# Binding the tryptophan patch of a GP-PDE domain

W55 is the residue to find first on this target. It sits on a strand between two more tryptophans, W53 and W58, and together they give the site a broad aromatic surface. Lysines and arginines surround it: K47, R48, K57 and R62 close by, with R11, K89, K117 and R159 further out. A binder here has to offer both nonpolar surface and negative charge.

The target is a GP-PDE domain-containing protein, from a family of enzymes that cleave glycerophosphodiesters.

Target sequence: MPSQLMAIAHRAGNDTAGLRAALDAGVDLVEADIHIFKGALEVRHLKRLGPGWLWDKWVLVRRRDIVLPELYEVLAAADGDHRLMLDLKGPAAALAPRVAALLREVAPEAPITICTKHWGMLDAFEDPVRRVLSASNRFTLRRLRARVRSQPAYGVSIRRQLLTPAVVAELRESVEVVMVWPVDTPEALAHARHLGVSAVISKNLDLLRGVMASWGDGG

The binder is an 89-residue minibinder. Helices 1 and 2 lie over the tryptophans, while an acidic loop (residues 46 to 52) and the start of helix 3 face the basic residues.

Starting design: SDKDEAIRRGFEALDELMEMKERGELTPEQIQAVNALALALVYLRGEYDDEDEEEEEMLANIDLYEIADILADNEDIKDAVEEVARLVN

Backbone model:
Amino acid sequence: MPSQLMAIAHRAGNDTAGLRAALDAGVDLVEADIHIFKGALEVRHLKRLGPGWLWDKWVLVRRRDIVLPELYEVLAAADGDHRLMLDLKGPAAALAPRVAALLREVAPEAPITICTKHWGMLDAFEDPVRRVLSASNRFTLRRLRARVRSQPAYGVSIRRQLLTPAVVAELRESVEVVMVWPVDTPEALAHARHLGVSAVISKNLDLLRGVMASWGDGG
Amino acid sequence: SDKDEAIRRGFEALDELMEMKERGELTPEQIQAVNALALALVYLRGEYDDEDEEEEEMLANIDLYEIADILADNEDIKDAVEEVARLVN
Repeated sequence: MPSQLMAIAHRAGNDTAGLRAALDAGVDLVEADIHIFKGALEVRHLKRLGPGWLWDKWVLVRRRDIVLPELYEVLAAADGDHRLMLDLKGPAAALAPRVAALLREVAPEAPITICTKHWGMLDAFEDPVRRVLSASNRFTLRRLRARVRSQPAYGVSIRRQLLTPAVVAELRESVEVVMVWPVDTPEALAHARHLGVSAVISKNLDLLRGVMASWGDGG
Repeated sequence: SDKDEAIRRGFEALDELMEMKERGELTPEQIQAVNALALALVYLRGEYDDEDEEEEEMLANIDLYEIADILADNEDIKDAVEEVARLVN
């Protein structure tokens, strides 16, 4: 188990400038959202709406009006840095095998982290890839707790508001790291520390700099 | 199928409305109607990500019956929105 709280940059890997900024700041992992669309491994938080649109909350854009990075470009921009967490989005069966094939080709011995709410996708990955199960609601959390108890894993990534210190302690018996999101404010960080988690996932790089600055204080 | 056709017409209506919006041809109420149509289409055919409870609440509270009336000046768009509304209930 890590002795200090890990700093994970949420969605910063969804563009190459954000990726480099977070890596240069020294975070433990940079998170990126991976989709598959017509054979391309697209990197985006924007969600598909039919063949021609992408959306996220009240944001609605035509696909033809934007250029999306693909995973190979993100890996190239990382320039051999393995501090990546790839969140595999959506239920498409081709996603995980395509990501696994690309990682075997360009980073064959790298301990890249794969995270997903679609736990079966993790079966496409082998050591040294670090496999993380994600849960965002109470129903899937209950199933996740049973799943890691029977089949221990590297980690879990869970919506912060679903957890208590007791549940975190239980999970730590089955996994090396417990990651929580969102942690975008000092109040959320204080709550995450109270929970006893291993890692915080934050869109707030300044907050993460504060976390990293404390690494020497607690020992 | 009739469902697939209604959804396709819904996307065609969304394309036309977005062109009108870009030309400054929609009132603020009609812009909100465009957002509601987009959410209905998300409900019917979109990818979801349950990381954001706000998005779940937005989808749970779609109200399209007023939307068709606000867009009534274009009968093809109104018809398309009403067809999508019937699918969402």

Structures and effects alike are computed, not measured: they are likely, but nobody has verified them. Each trial changes the baseline, meaning the best design so far.

## 1. E55Q

E55, on helix 3 of the binder, forms a salt bridge with the target's K47, packs against W55 and K57, and hydrogen-bonds to the backbone of K57. It also sits near D56, a like charge. The mutation to glutamine keeps the size and removes the charge.

Predicted binding is weaker, and E55 stays. The model gives no reliable placement for Q55, so its contacts are unknown. The likely cost is the lost charge opposite K47.

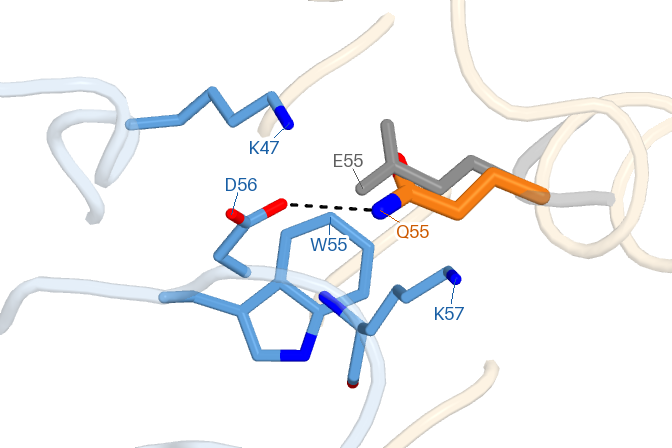
Close-up of E55Q, with the old side chain gray, the new one orange, and the target's K47, W55, D56 and K57 blue. The close-ups each come from a single predicted structure, whose polar contacts are dashed; the discussion ignores those that don't recur across predictions.

## 2. E51D

E51 lies in the acidic loop. It forms salt bridges with R11 and K89 of the target and packs against W181, and its backbone hydrogen-bonds to R159. D87, a like charge, is close. Aspartate has the same charge on a shorter side chain.

The modelled interface deteriorates, so the baseline is unchanged. D51 has no dependable modelled position. Since the charge is the same, the shorter reach toward the basic residues is the probable problem.

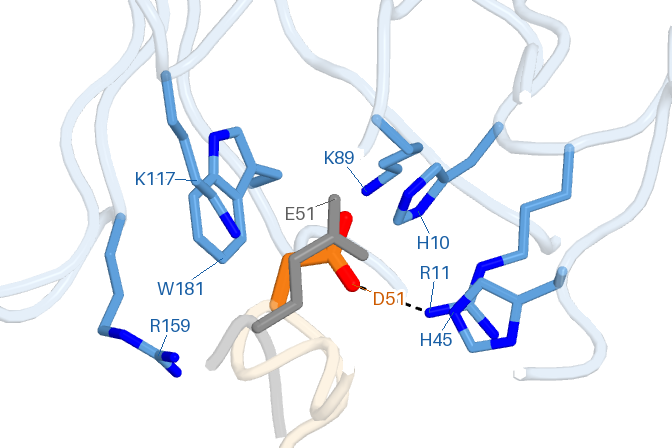
Close-up of E51D, with the target's H10, R11, H45, K89, K117, R159 and W181.

## 3. D49E

D49, in the same loop, hydrogen-bonds to H45, packs against K47 and forms salt bridges with K89 and K117. Here the mutation goes the other way, to a longer acid.

Predicted affinity decreases, and D49 is kept. Where E49 would sit is unclear from the model. With charge preserved, the extra length may simply fit poorly among these residues.

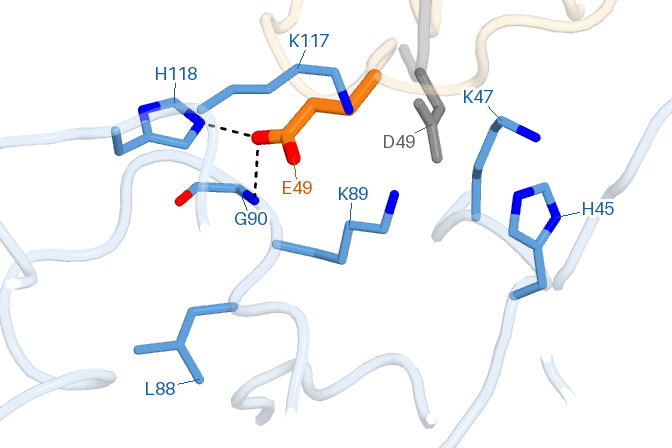
Close-up of D49E, with the target's H45, K47, L88, K89, G90, K117 and H118.

## 4. L14V

L14, on helix 1, packs against the target's W53 and L60. Valine is also nonpolar, but smaller.

The design is predicted to bind better, and L14V joins the baseline. V14 itself makes only slight contact, with L49 and L60, so its own contacts do not explain the gain. Elsewhere, N35 now hydrogen-bonds to W55 and to the backbone of K57, and A38 packs against W55, while D49 and D50 lose salt bridges with K117. The new contacts on helix 2 may outweigh those losses.

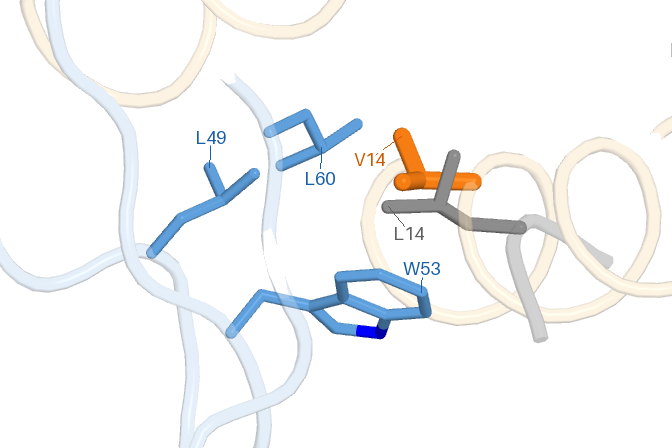
Close-up of L14V, with the target's L49, W53 and L60.

## 5. M18I

M18, one turn further along helix 1, packs against W53 and L60. Isoleucine is nonpolar too, but shorter and branched.

Predicted binding is much weaker, and M18 remains. No trustworthy position emerges for I18. Both side chains are nonpolar, so the difference probably lies in shape: methionine is long and flexible enough to lie along an aromatic surface.

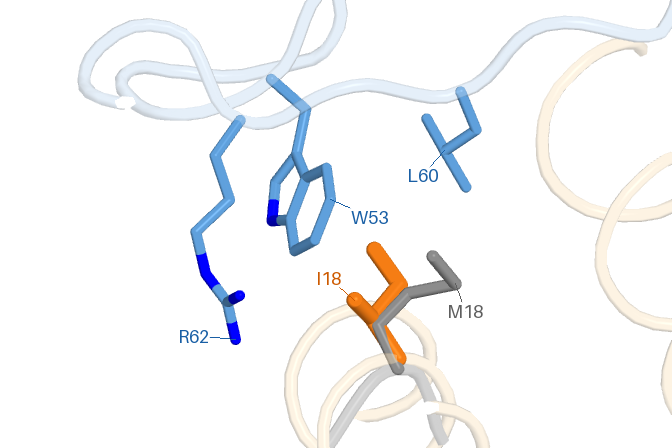
Close-up of M18I, the variant laid onto the earlier design's pose, with the target's W53, L60 and R62.

## 6. D15F

D15, on helix 1, hydrogen-bonds to W53. Phenylalanine would put an aromatic ring beside that tryptophan instead.

The modelled interface deteriorates severely, and the mutation is dropped. F15 cannot be placed with any certainty. Its side chain has no group able to replace the hydrogen bond to W53, which is the likeliest reason.

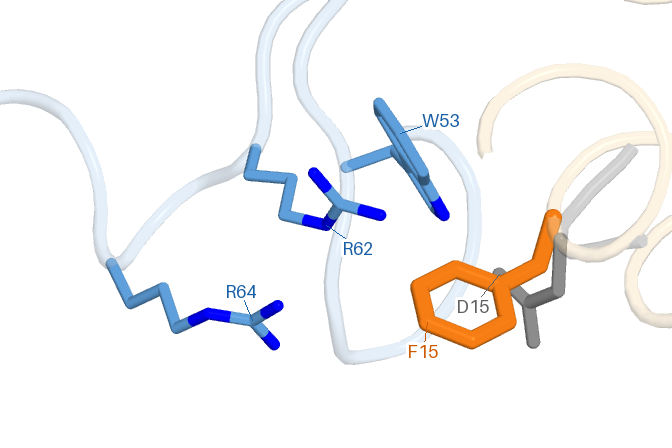
Close-up of D15F, the variant laid onto the earlier design's pose, with the target's W53, R62 and R64.

## 7. N35M

N35, on helix 2, hydrogen-bonds to W55 and to the backbone of K57, and packs against W58. Methionine exchanges this polar side chain for a nonpolar one.

This variant is predicted to bind worse than the baseline, which stands. M35 still packs against W58 and adds L60, but both hydrogen bonds are gone. D49 regains its salt bridge with K117, while D50 loses hydrogen bonds to S136 and N137. The added nonpolar contact probably does not repay the lost polar ones.

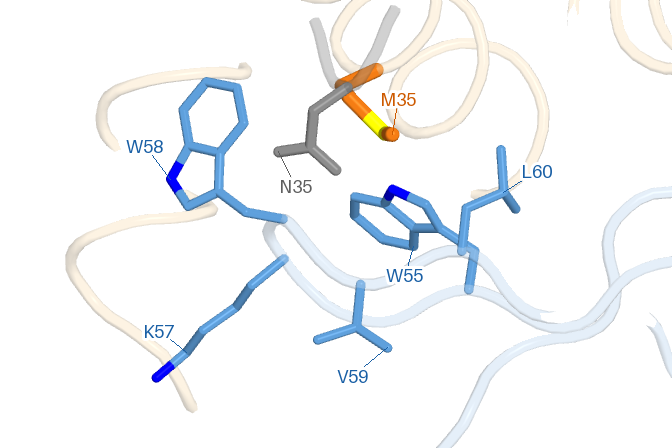
Close-up of N35M, with the target's W55, K57, W58, V59 and L60.

## 8. E55S

This trial returns to E55, with its salt bridge to K47, its packing on W55 and K57 and its hydrogen bond to the backbone of K57. Serine is polar, but small and uncharged.

Predicted affinity decreases sharply, and E55 stays. The modelled position of S55 is too uncertain to read. Serine gives up both the charge and most of the side chain's size, and either loss could hurt here.

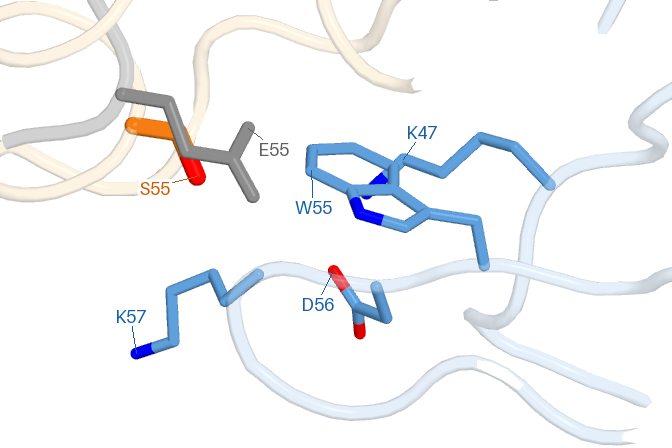
Close-up of E55S, with the target's K47, W55, D56 and K57.

## 9. R45E

R45, near the end of helix 2, has no steady contact with the target, though the target's R48 is nearby. The mutation reverses its charge.

Predicted binding is far stronger, and R45E is carried forward. E45 forms a salt bridge with R48 and hydrogen-bonds to the backbone of G50. The backbone of D49 also gains a hydrogen bond to K117. A negative charge plausibly suits this basic edge of the target better than a positive one.

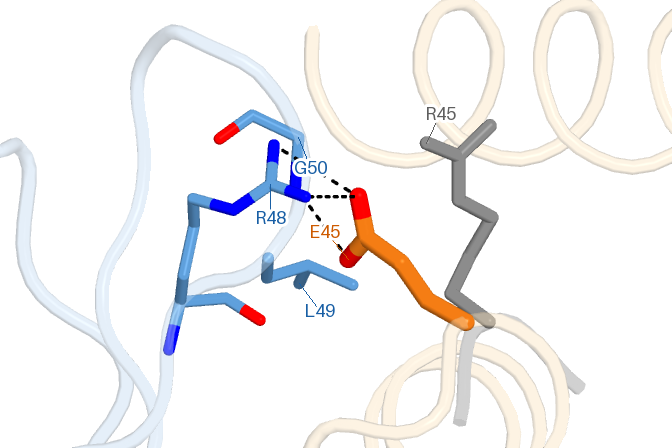
Close-up of R45E, with the target's R48, L49 and G50.

## 10. L39A

L39, on helix 2, packs against W55. Alanine keeps the nonpolar character but is much smaller.

The modelled interface deteriorates, and leucine is retained. A39 still touches W55. In the loop, D49 gains a salt bridge with K117 but loses its backbone hydrogen bond there, and D50 loses contacts with S136. The likely penalty is reduced nonpolar surface against the tryptophan.

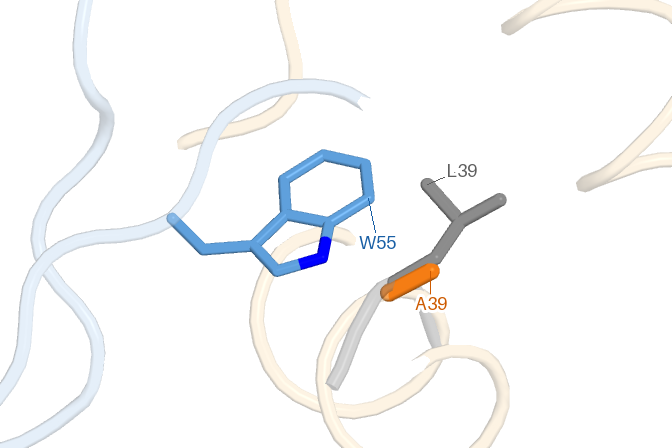
Close-up of L39A, with the target's W55.

## 11. L39F

At the same position, where L39 packs against W55, phenylalanine is larger and aromatic.

It is predicted to bind worse, so the baseline does not move. F39 packs against W55 as leucine did, and A38 gains contact with L60, but D49 loses its hydrogen bonds to H45 and K117. An aromatic pairing with W55 sounds attractive; the ring may be too bulky for the space.

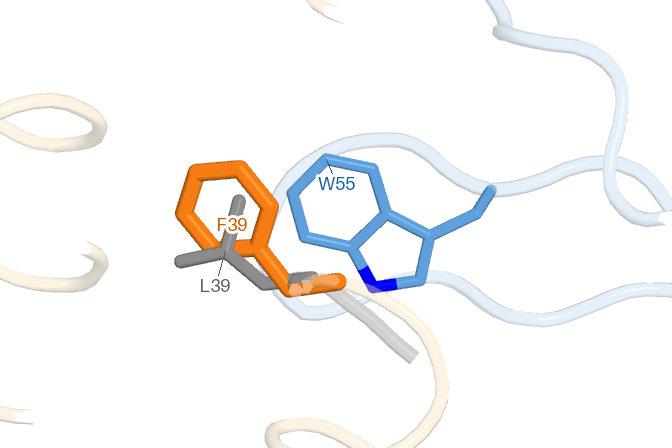
Close-up of L39F, with the target's W55.

## 12. F11V

F11, near the start of helix 1, packs against the target's L49 and G50. Valine is nonpolar and considerably smaller.

Predicted affinity increases, and the baseline now includes F11V. V11 packs against the same two residues, and the only listed change elsewhere is a lost backbone hydrogen bond from D50 to S136. The contacts therefore do not account for the gain, though a smaller side chain may fit more easily here.

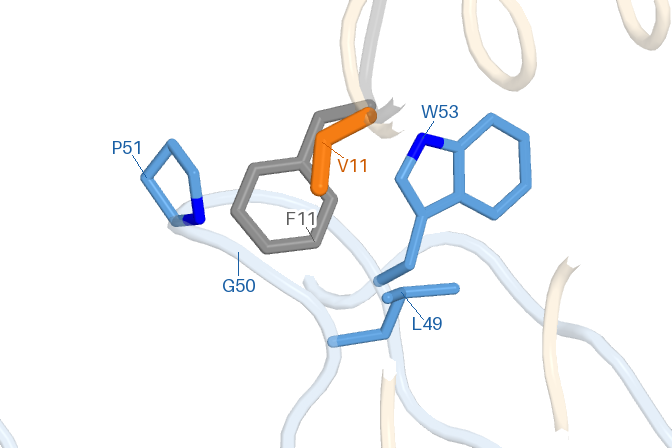
Close-up of F11V, with the target's L49, G50, P51 and W53.

## 13. G46V

G46 opens the acidic loop and makes only faint contact with the target's G90 and P91. Valine adds a nonpolar side chain.

Predicted binding is much weaker, and G46 is kept. V46 does pack against P91, and E47 gains a salt bridge with R44, but D49 loses its contacts with H45 and K47. The added bulk probably disturbs a loop whose neighboring acids need to be well placed.

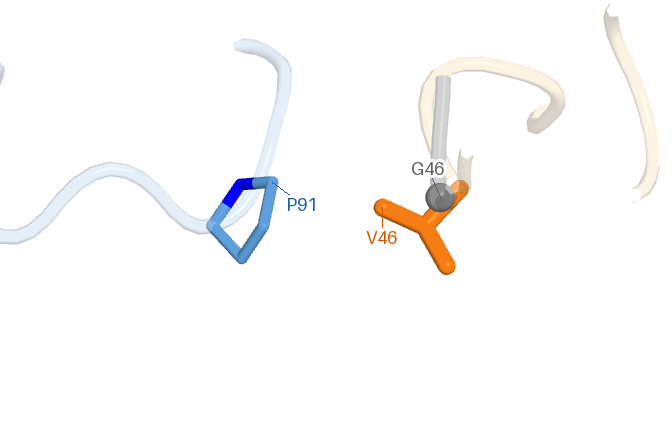
Close-up of G46V, with the target's P91.

## 14. E55R

E55 again, with K47, W55 and K57 as its partners and D56 close by. Arginine is long, like glutamate, but positively charged.

The variant is predicted to bind far worse, and it is not adopted. R55 packs against K47 and W55 but now sits beside K47 as a like charge. N35 also loses its hydrogen bonds to W55 and the backbone of K57. Repulsion from K47 is the simplest explanation.

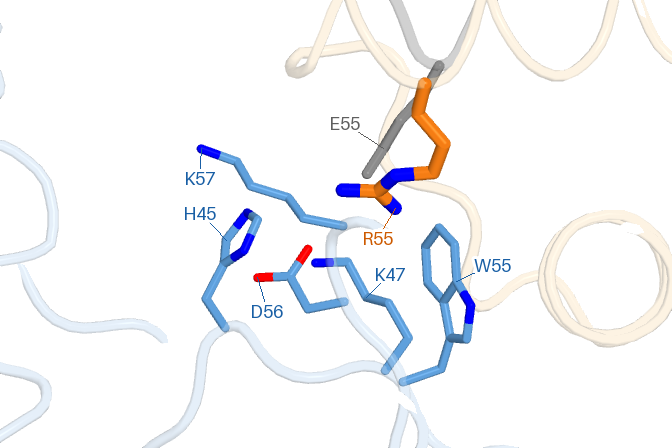
Close-up of E55R, with the target's H45, K47, W55, D56 and K57.

## 15. D49W

In the current baseline, D49 hydrogen-bonds to H45, packs against K47, forms salt bridges with K47 and K89, and has a backbone hydrogen bond to K117. Tryptophan is large, aromatic and uncharged.

The modelled interface deteriorates badly, and D49 stays. W49 packs against K89 and K117, but the salt bridges are gone, as is E54's with K57. Packing alone is probably a poor substitute for negative charge among so many lysines.

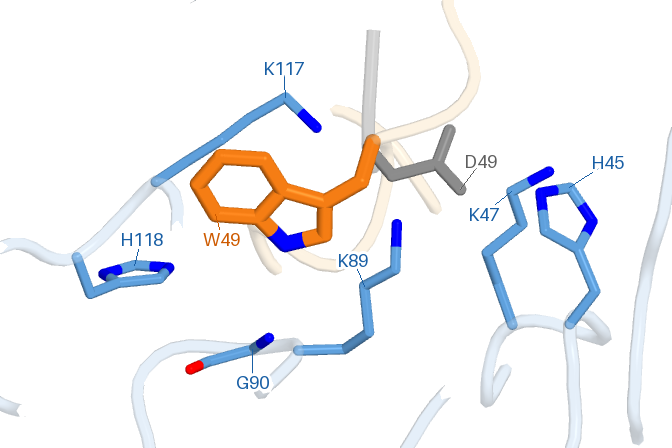
Close-up of D49W, with the target's H45, K47, K89, G90, K117 and H118.

## 16. E47Y

E47, in the loop, packs against K47 and R48 and forms a salt bridge with R48. Tyrosine replaces the charge with an aromatic ring that can still hydrogen-bond.

Predicted binding is essentially unchanged, so the baseline keeps E47. Y47 hydrogen-bonds to R48 and packs against R48 and P91, while E45 loses its salt bridge with R48. The new contacts may roughly offset the lost charge pairing.

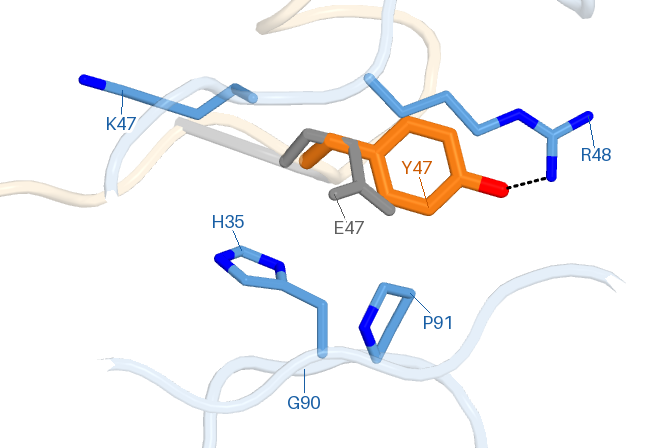
Close-up of E47Y, with the target's H35, K47, R48, G90 and P91.

## 17. E19R

E19, on helix 1, only grazes the target's R62. Arginine reverses the charge at this spot.

Predicted affinity stays about level, and the mutation is not carried forward. R19 grazes R62 just as E19 did. Contact this slight probably leaves little for either charge to influence.

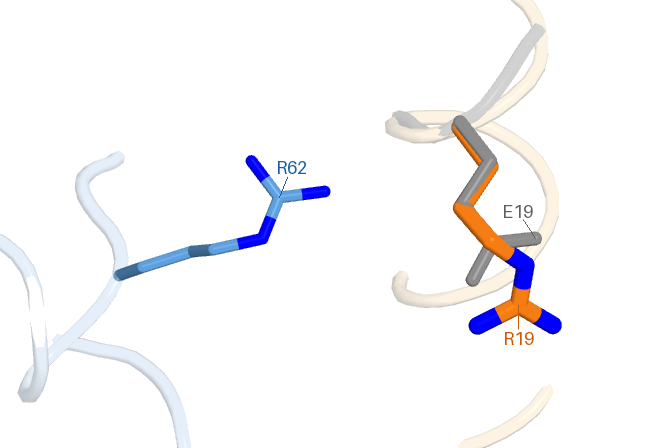
Close-up of E19R, with the target's R62.

## 18. L39D

L39 packs against W55, as before. Aspartate is smaller and negatively charged.

The design is predicted to bind worse, and L39 remains. D39 still touches W55, but the loop loses D49's backbone hydrogen bond to K117 and D50's contacts with S136 and N137. A charged group is likely a poor match for a position that faces a tryptophan.

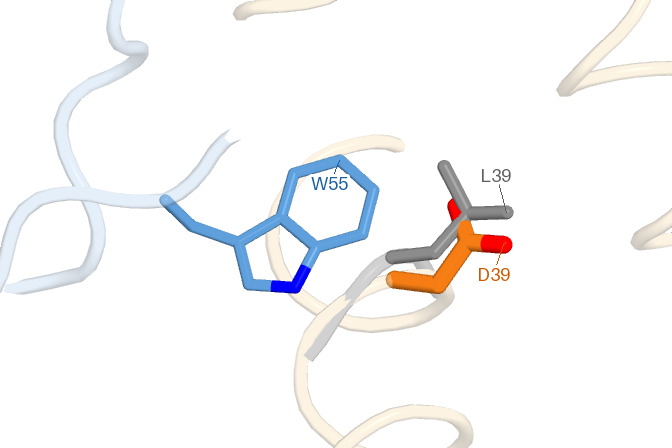
Close-up of L39D, with the target's W55.

## The final design

The best design carries L14V/R45E/F11V, and its predicted binding is far stronger than that of the starting design.

Final design: SDKDEAIRRGVEAVDELMEMKERGELTPEQIQAVNALALALVYLEGEYDDEDEEEEEMLANIDLYEIADILADNEDIKDAVEEVARLVN

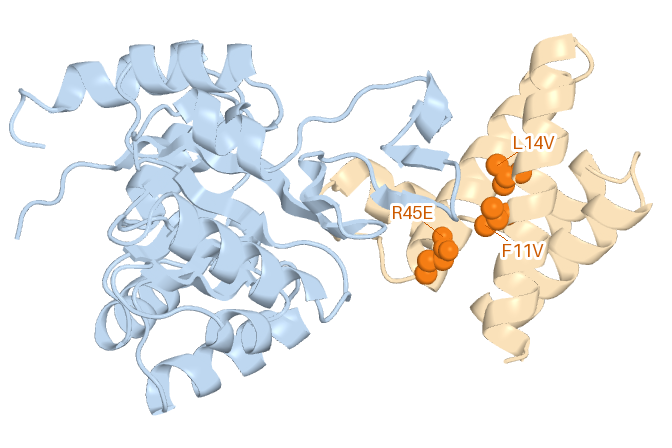
The whole final complex, with the target pale blue, the binder pale orange, and the side chains that differ from the start shown as orange spheres.

## What this target wants from a binder

The predictions favor nonpolar side chains of the right size over the tryptophans. Methionine suits position 18, against W53 and L60, and leucine suits position 39, against W55, where smaller, larger and charged replacements all do worse. Valine is preferred at 11 and 14, for reasons the contacts leave open.

The tryptophans also need polar partners. The predictions favor keeping D15 for W53, and N35 for W55 and the backbone of K57; a nonpolar replacement at either position costs predicted affinity.

Around this patch, the predictions favor acids of specific length. Glutamate does best at 55, facing K47, and at 51, facing R11 and K89, while the shorter aspartate does best at 49, among H45, K47 and K89. Glutamate at 45, pairing with R48, brings the one large predicted gain. E22, which pairs with R62, looks useful too but is untested.

What to avoid is positive charge facing K47, bulk at G46, and the assumption that more contact means better binding: several variants gain packing and still do worse. Position 47 accepts glutamate or tyrosine about equally, and position 19 seems to matter little.